The site on this EthD domain-containing protein from Pseudomonadota posed a mixed chemical problem. Nonpolar and aromatic side chains lay among glutamates on a surface built mostly of helices and loops, so a binder had to cover the greasy patches without burying unpaired charges. The binder was a nanobody (VHH). All structures and outcomes here were predicted, and none came from measurement.

Target sequence: MYTVAFIMKRKPGMSLEEFLAYYKDRHGPRMVELIKDEGLISYDHFPVDVEITDGRYVAKDGPAYDAISVYTFETQEQAEKCWAFPDVITDSEAFIDFETMVTLPAARRKVFPLS

Starting nanobody: QLQLVESGGGLVQAGGSLRLSCTASGFTIPMGWFRQGPGKEREFVASILYGGISTYYADSVKGRFTISRDNAKNTLYLQMNSLKSEDTAVYYCAARTKFYFIPGKSADEYDYWGKGTRVTVSS

The predicted pose of the binder on its target:
Amino acid sequence: MYTVAFIMKRKPGMSLEEFLAYYKDRHGPRMVELIKDEGLISYDHFPVDVEITDGRYVAKDGPAYDAISVYTFETQEQAEKCWAFPDVITDSEAFIDFETMVTLPAARRKVFPLS
Amino acid sequence: QLQLVESGGGLVQAGGSLRLSCTASGFTIPMGWFRQGPGKEREFVASILYGGISTYYADSVKGRFTISRDNAKNTLYLQMNSLKSEDTAVYYCAARTKFYFIPGKSADEYDYWGKGTRVTVSS
Repeated sequence: MYTVAFIMKRKPGMSLEEFLAYYKDRHGPRMVELIKDEGLISYDHFPVDVEITDGRYVAKDGPAYDAISVYTFETQEQAEKCWAFPDVITDSEAFIDFETMVTLPAARRKVFPLS
Repeated sequence: QLQLVESGGGLVQAGGSLRLSCTASGFTIPMGWFRQGPGKEREFVASILYGGISTYYADSVKGRFTISRDNAKNTLYLQMNSLKSEDTAVYYCAARTKFYFIPGKSADEYDYWGKGTRVTVSS
């Protein structure tokens, strides 16, 4: 099993609303179409929740990042193959700021629920 | 083995323009331009990802240089405007065939290099 998280900011000049719409309505479905048969086990979106009130956990100027995507594949080789697909690259370039994106390979552990 | 061949270098007066080209023999994901001036270390100039949307520039060239690519021709370009004597260098094309979601601003990120093309900016 190979799990990777991408922690993303929107491209300069893009509004958060534009970013979140592209992420949900275009990028997510397009990625599934492109990679679902390449050993993909799970794919989860964690868009920033802008309705977090009181500001305790949100920076004065808003959240530092806009979303987290988490992929799990059968193998690392399968995931790395997907990242070289021309259509994966071009769809990702449309809305992600790659200068600030964080890539985090991770071990997935399900702590709860236990079944 | 991926091959990169630069062209378009030459002598140009300060304030002038020049366009560099680099033809790749195969598929690439990030591509970039680096340069090495007389007595200096090789430095980053500009990079571009496969889709051509994500571009990055050294501060010294922002607003003057434009990187682009034509994937149908496997060709990378650097349009250099408002040239200064400080831009005098050998310019190198660089490429990688794998994508790790990085901007390609460091020489260590590239596996394939051209032999370079010389640009001389006269005062």

Residues are numbered sequentially along each chain, without an antibody scheme. At the start, the nanobody's loop from Tyr50 to Ser54 held target Glu93 through backbone hydrogen bonds, its Phe99 and Phe101 lay against target Trp83, and its Lys105 paired with target Glu99. Every edit was made in the nanobody, and each design was built on and compared with the best one so far, called the template.

## Design 1: Ile53 and Ser54

Changing Ile53 to Arg and Ser54 to Thr was expected to hurt binding. Both original residues had rested against target Glu93 and hydrogen-bonded to it through their backbones. The edited nanobody could not be placed reliably on the target, so its contacts were unknown. The edits may have disturbed the loop around the glutamate.

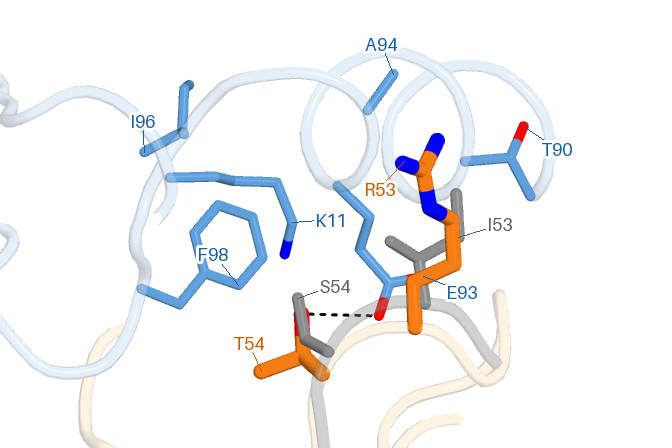
Ile53 to Arg and Ser54 to Thr near target Lys11, Glu93 and Phe98, with old side chains gray, new ones orange and target residues blue. Each close-up shows one of several predicted models, with close polar atoms joined by dashes; the text goes by what most predictions agree on, which may be fewer bonds.

## Design 2: Gly51 and Phe99

With Gly51 to Tyr and Phe99 to Ala, predicted binding was weaker. Gly51 had made a backbone hydrogen bond to target Glu93, and Phe99 had covered target Trp83 and Ile89. No dependable model of the complex emerged. Crowding in the loop and loss of nonpolar cover were both plausible causes.

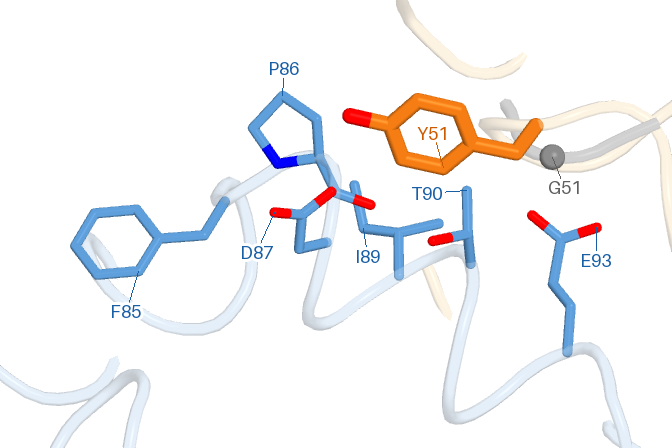
Gly51 to Tyr, laid onto the template's pose, near target Pro86, Thr90 and Glu93.

## Design 3: Pro30 and Pro103

The design carrying Pro30 to Leu and Pro103 to Ile was predicted to bind better, and it became the template. Position 30 had no lasting target contact before or after. Pro103 had touched only target Glu99, whereas Ile103 also reached target Phe98, a suitable partner for a branched hydrocarbon. Elsewhere, binder Tyr100 met target Glu80, and target Glu93 gained a hydrogen bond from binder Ser54 while losing one from the backbone of binder Tyr50. The added packing may have helped, though replacing either proline could also have let a loop settle differently.

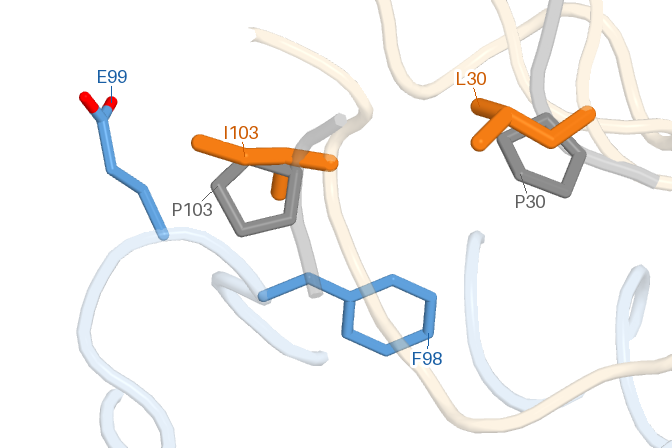
Pro103 to Ile and Pro30 to Leu, shown with target Phe98 and Glu99.

## Design 4: Tyr50 and Lys105

Tyr50 to Trp, together with Lys105 to Arg, gave weaker predicted binding. The larger ring stayed on target Pro86 but traded target Thr90 for Ile89, and binder Ser54 lost its hydrogen bond to target Glu93. Arg105 preserved the salt bridge to target Glu99. That suggested the tryptophan had shifted its loop, although the two edits were not separated.

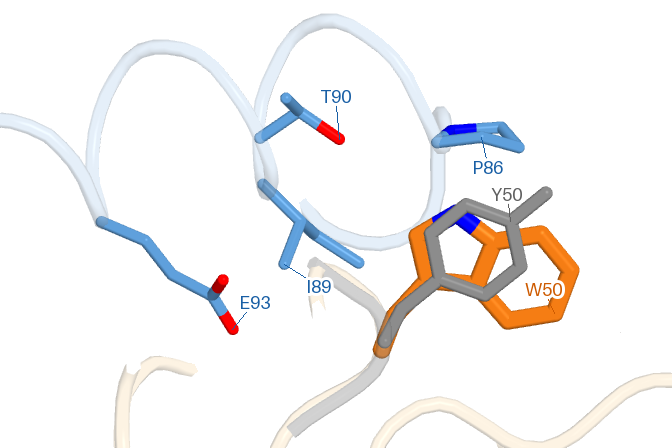
Tyr50 to Trp beside target Pro86, Ile89, Thr90 and Glu93.

## Design 5: Phe27

The single edit Phe27 to Leu was expected to help, and it was carried forward. Both side chains lay against target Pro86, and no other contact changed. A smaller aliphatic group may have fitted the proline ring more comfortably, but the contacts themselves did not explain the gain.

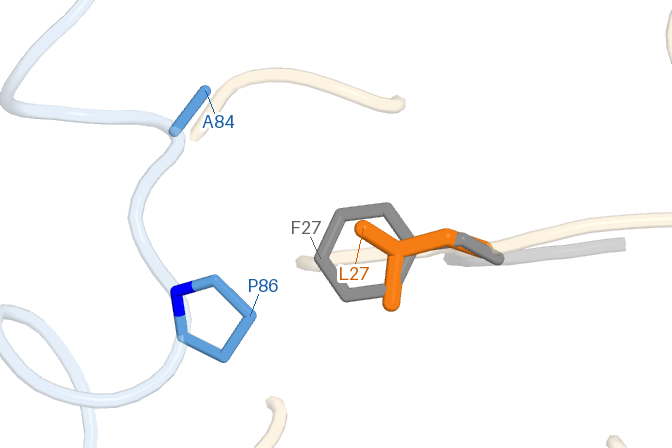
Phe27 to Leu beside target Ala84 and Pro86.

## Design 6: Ser54

With Ser54 to Thr alone, the nanobody was predicted to bind worse. Threonine hydrogen-bonded to target Glu93 through both backbone and side chain, but lacked the serine's packing against it. Binder Gly52 also lost its backbone bond to that glutamate, and binder Ile53 stopped resting on it. The extra methyl group probably distorted a closely fitted loop.

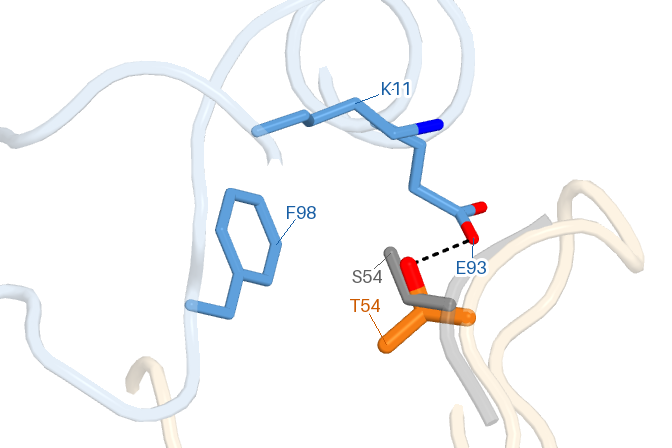
Ser54 to Thr near target Lys11, Glu93 and Phe98.

## Design 7: Ile103 and Lys105

Predicted binding was about the same after Ile103 to Leu and Lys105 to Arg, so the template stayed. Leu103 still lay against target Phe98 and Glu99, and Arg105 kept the salt bridge to the latter. Binder Ile29 picked up target Pro86, while binder Gly52 lost its backbone bond to target Glu93. Both edited positions seemed to tolerate a side chain of similar chemistry, which strengthened the suspicion against Trp50 in design 4.

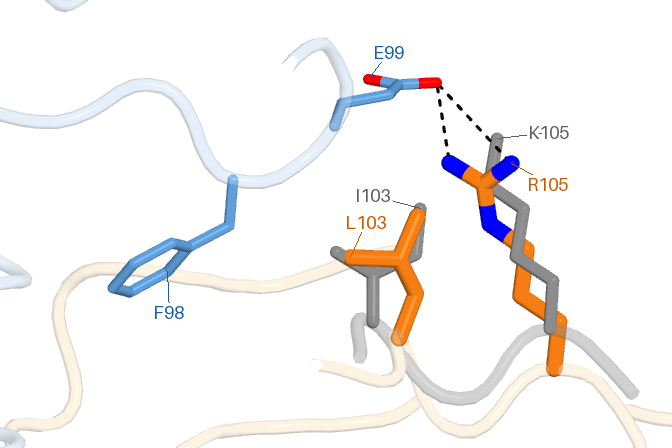
Ile103 to Leu and Lys105 to Arg beside target Phe98 and Glu99.

## Design 8: Leu49 and Ser54

Leu49 to Lys and Ser54 to Asn were expected to hurt badly. Leu49 had sat against target Glu93 and Phe98, and Ser54 had helped hold the same glutamate. The new complex was too uncertain to read. Lysine might seem a good neighbour for an acid, but here it may have put a charge where the aromatic ring needed nonpolar cover. Asparagine could also have upset the loop.

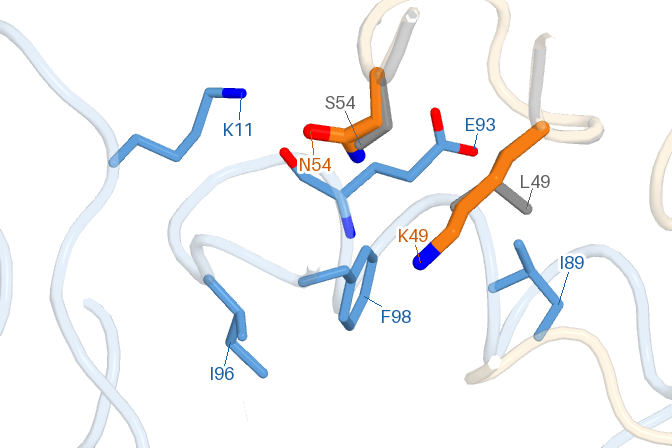
Leu49 to Lys and Ser54 to Asn, laid onto the template's pose, near target Lys11, Glu93 and Phe98.

## Design 9: Phe101

Editing Phe101 to Tyr weakened predicted binding. Either ring touched target Phe6, Trp83, Phe98 and Met101, so no lost partner accounted for the result. These residues formed a largely nonpolar pocket, where the added hydroxyl probably gave up water without finding a hydrogen bond in return.

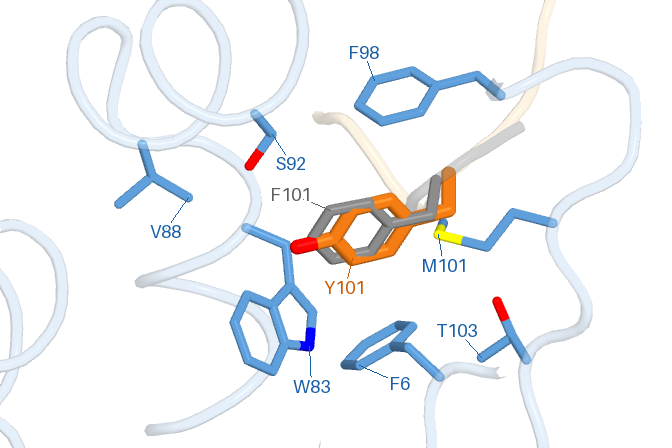
Phe101 to Tyr among target Phe6, Trp83, Phe98 and Met101.

## Design 10: Tyr100 and Phe101

Tyr100 to Asn with Phe101 to Met left predicted binding essentially unchanged, and neither edit was kept. Asn100 lost the tyrosine's contact with target Glu80. The new methionine stayed against target Phe6, Trp83 and Met101, exchanging target Phe98 for Thr103, while binder Ile29 gained target Pro86. The pocket apparently did not require an aromatic ring, though the edits could have offset each other.

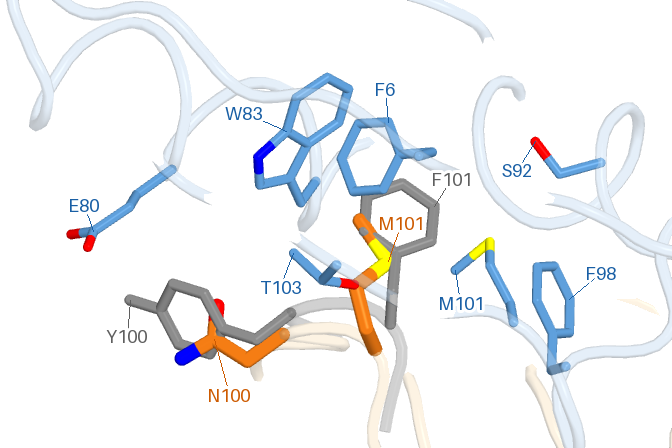
Phe101 to Met and Tyr100 to Asn near target Phe6, Glu80, Trp83 and Thr103.

## Design 11: Ile29 and Phe101

Predicted binding was stronger with Ile29 to Met and Phe101 to Gly, and both entered the template. Met29 kept target Ala84 and Ile89 and added Pro86. Gly101, lacking a side chain, only grazed target Phe98, Met101 and Thr103. Binder Lys98 now lay on target Glu80 and Trp83, and binder Tyr50 reached target Ile89, although target Glu93 lost its bond from binder Gly52 and its packing with binder Ile53.

Giving up a well-packed ring usually carries a cost. Here glycine's flexibility may have let its neighbours sit closer, or the longer methionine may have outweighed the loss. Neither edit could be credited alone.

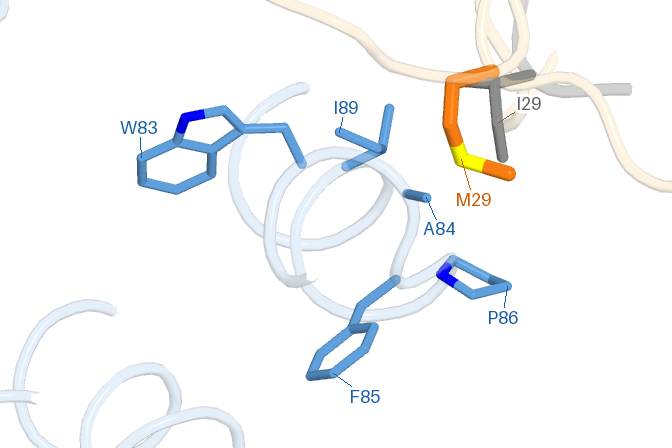
Ile29 to Met beside target Ala84, Pro86 and Ile89.

## Design 12: Tyr50 and Tyr100

After Tyr50 to Arg and Tyr100 to Leu, the nanobody was predicted to bind far worse. Tyr50 had spanned target Pro86, Ile89 and Thr90, but arginine retained only the proline. In this template, Tyr100 lay on target Glu80 and Trp83 and hydrogen-bonded to target Glu80 and, through the backbone, Thr103. Leucine kept only the tryptophan contact. Binder Leu27 and Lys98 also left target Pro86 and Trp83 respectively, though binder Phe99 gained target Met101. The broad tyrosine rings seemed hard to replace.

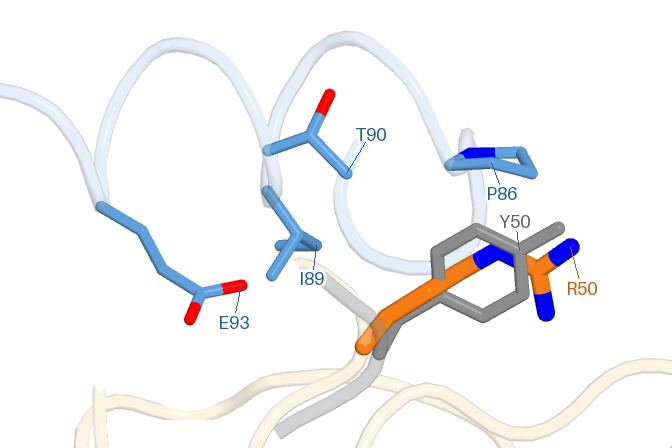
Tyr50 to Arg near target Pro86, Ile89, Thr90 and Glu93.

## Design 13: Met29 and Gly51

Met29 to Val and Gly51 to Ser made predicted binding much weaker. Met29 had stretched across target Ala84, Pro86 and Ile89, while the Gly51 backbone had bonded to target Glu93. The modelling settled on no trustworthy arrangement. Valine may have been too short for its patch, and serine may have strained a turn suited to glycine.

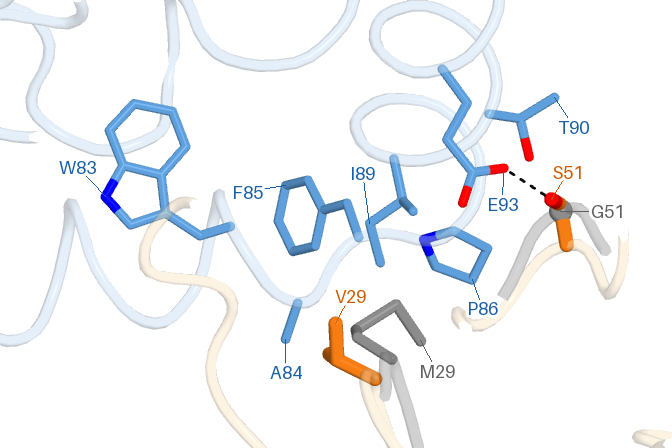
Met29 to Val and Gly51 to Ser, shown with target Ala84, Pro86, Ile89 and Glu93.

## Design 14: Leu49 and Phe99

The pairing of Leu49 to Tyr with Phe99 to Leu was expected to hurt severely. Both template residues had touched target Phe98. Binder Phe99 had also covered target Ile89 and shared a backbone-to-backbone hydrogen bond with target Trp83. The new contacts could not be established, but enlarging one side chain while shrinking the other probably spoiled the fit over this nonpolar patch.

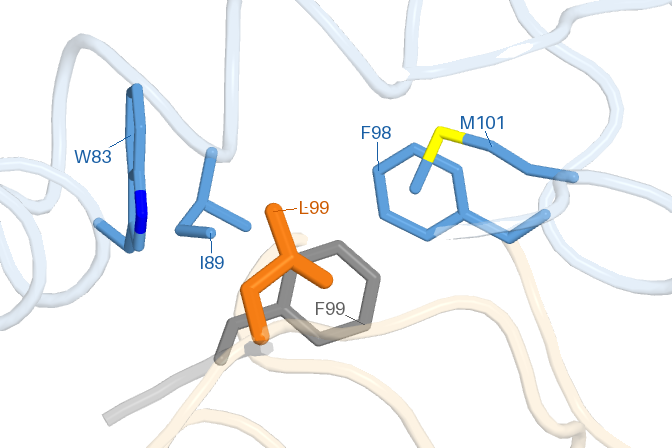
Phe99 to Leu near target Trp83, Ile89, Phe98 and Met101.

## Design 15: Gly52 and Gly101

Predicted binding became far weaker with Gly52 to Asn and Gly101 to His. Gly52 had only brushed target Glu93, and Gly101 had sat just as lightly by target Phe98, Met101 and Thr103. With no reliable placement of the variant, the cause stayed open. Glycine can matter for loop shape despite little contact, and a polar histidine may have suited the pocket poorly, as tyrosine apparently did.

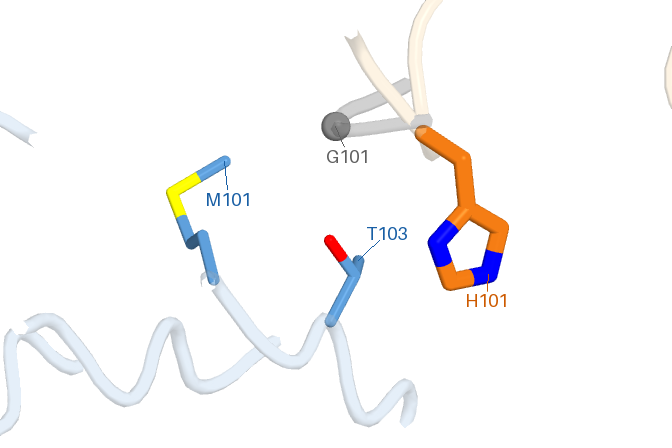
Gly101 to His beside target Met101 and Thr103.

## Design 16: Leu27 and Tyr56

A design combining Leu27 to Asp and Tyr56 to His was predicted to bind much worse. Asp27 lost the leucine's contact with target Pro86, whereas His56 stayed on target Glu99. Hydrogen bonds from binder Ser54 to target Glu93 and from binder Tyr100 to target Thr103 disappeared, and binder Lys98 left target Trp83, despite some new packing elsewhere. A carboxylate facing a nonpolar proline, on an already acidic site, was the likelier cause.

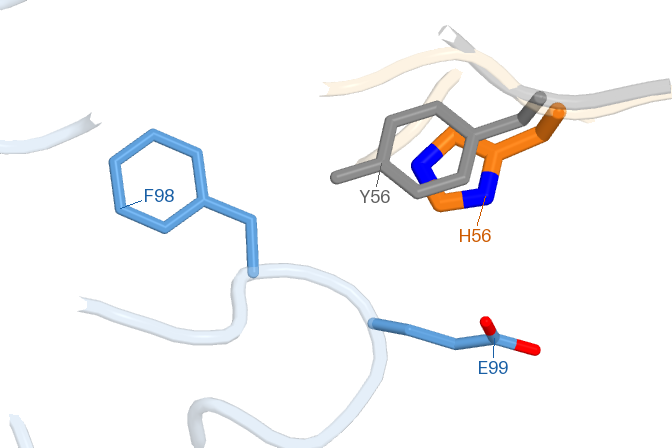
Tyr56 to His beside target Phe98 and Glu99.

## Design 17: Tyr56 and Tyr100

Tyr56 to Arg and Tyr100 to Trp were together expected to hurt. Arg56 formed a salt bridge with target Glu99, but binder Lys105 lost its own and binder Ile103 came off that glutamate, so one ion pair seemed merely to replace another. Trp100 still touched target Glu80, but lacked the tyrosine's hydrogen bonds and its contact with target Trp83.

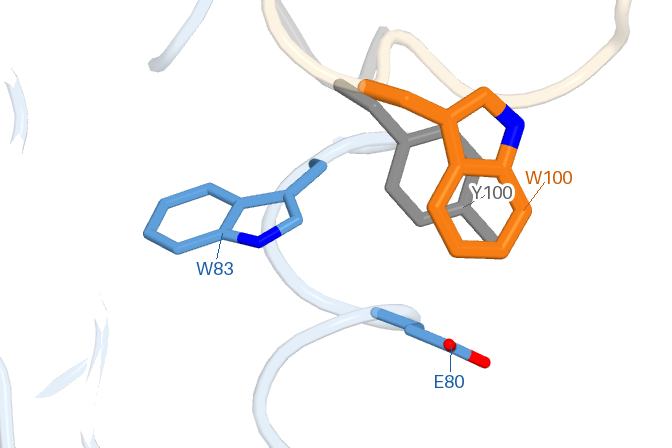
Tyr100 to Trp beside target Glu80 and Trp83.

## Design 18: Gly51 and Ser54

With Gly51 to Ala and Ser54 to Asp, predicted binding was far weaker. Ala51 kept the backbone bond to target Glu93 and added packing on target Thr90 and Glu93, while binder Tyr50 lost that threonine. Asp54 gained a salt bridge to target Lys11 but brought its negative charge close to target Glu93. Repulsion probably outweighed the new pairing, and the alanine may have added crowding.

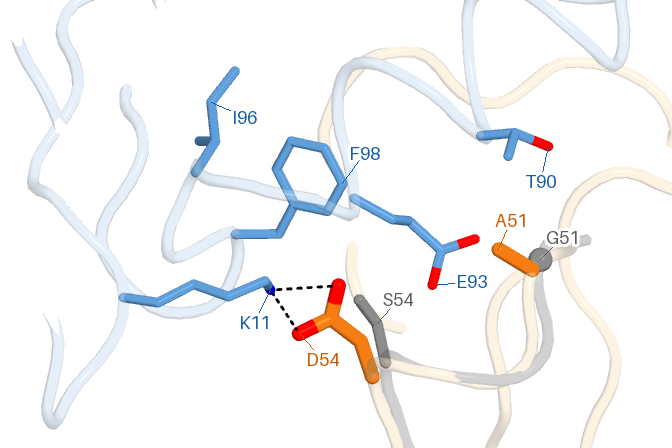
Ser54 to Asp and Gly51 to Ala near target Lys11, Thr90 and Glu93.

## What the predictions favored

Design 11 was the best overall, carrying Phe27 to Leu, Ile29 to Met, Pro30 to Leu, Phe101 to Gly and Pro103 to Ile. It was predicted to bind far better than the starting nanobody, and its interface was modelled with confidence.

Final nanobody: QLQLVESGGGLVQAGGSLRLSCTASGLTMLMGWFRQGPGKEREFVASILYGGISTYYADSVKGRFTISRDNAKNTLYLQMNSLKSEDTAVYYCAARTKFYGIIGKSADEYDYWGKGTRVTVSS

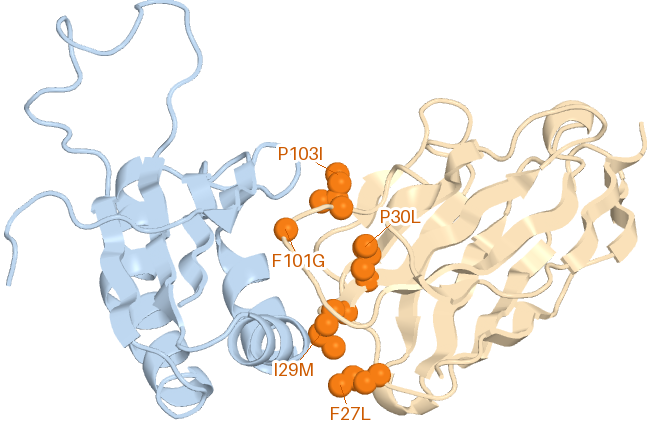
The whole final complex, with the target pale blue, the nanobody pale orange and the side chains that differ from the start as orange spheres.

The predictions favored nonpolar cover for the target's Ala84, Pro86, Ile89 and Phe98. The binder supplied it with Leu27, Met29, Leu49, the rings of Tyr50 and Phe99, and Ile or Leu at 103. Binder position 101 accepted Phe, and also Met or Gly alongside a second edit, so filling its pocket appeared optional.

Each target glutamate favored a different partner. Glu93 was held mainly by the backbone of the binder loop containing Gly51, Gly52, Ile53 and Ser54, which was best left unchanged. Glu80 was met by binder Lys98 and a hydrogen-bonding Tyr100, both of which also covered target Trp83. Glu99 took a positive side chain, Lys or Arg, at binder position 105, with Tyr56 packed alongside.

The predictions argued against larger or acidic residues in the loop around target Glu93, charges at binder positions 27, 49 and 50, polar rings at 101, and tryptophan in place of Tyr50 or Tyr100. Most of these cautions came from paired edits, and only those against Thr54 and Tyr101 rested on an edit made alone.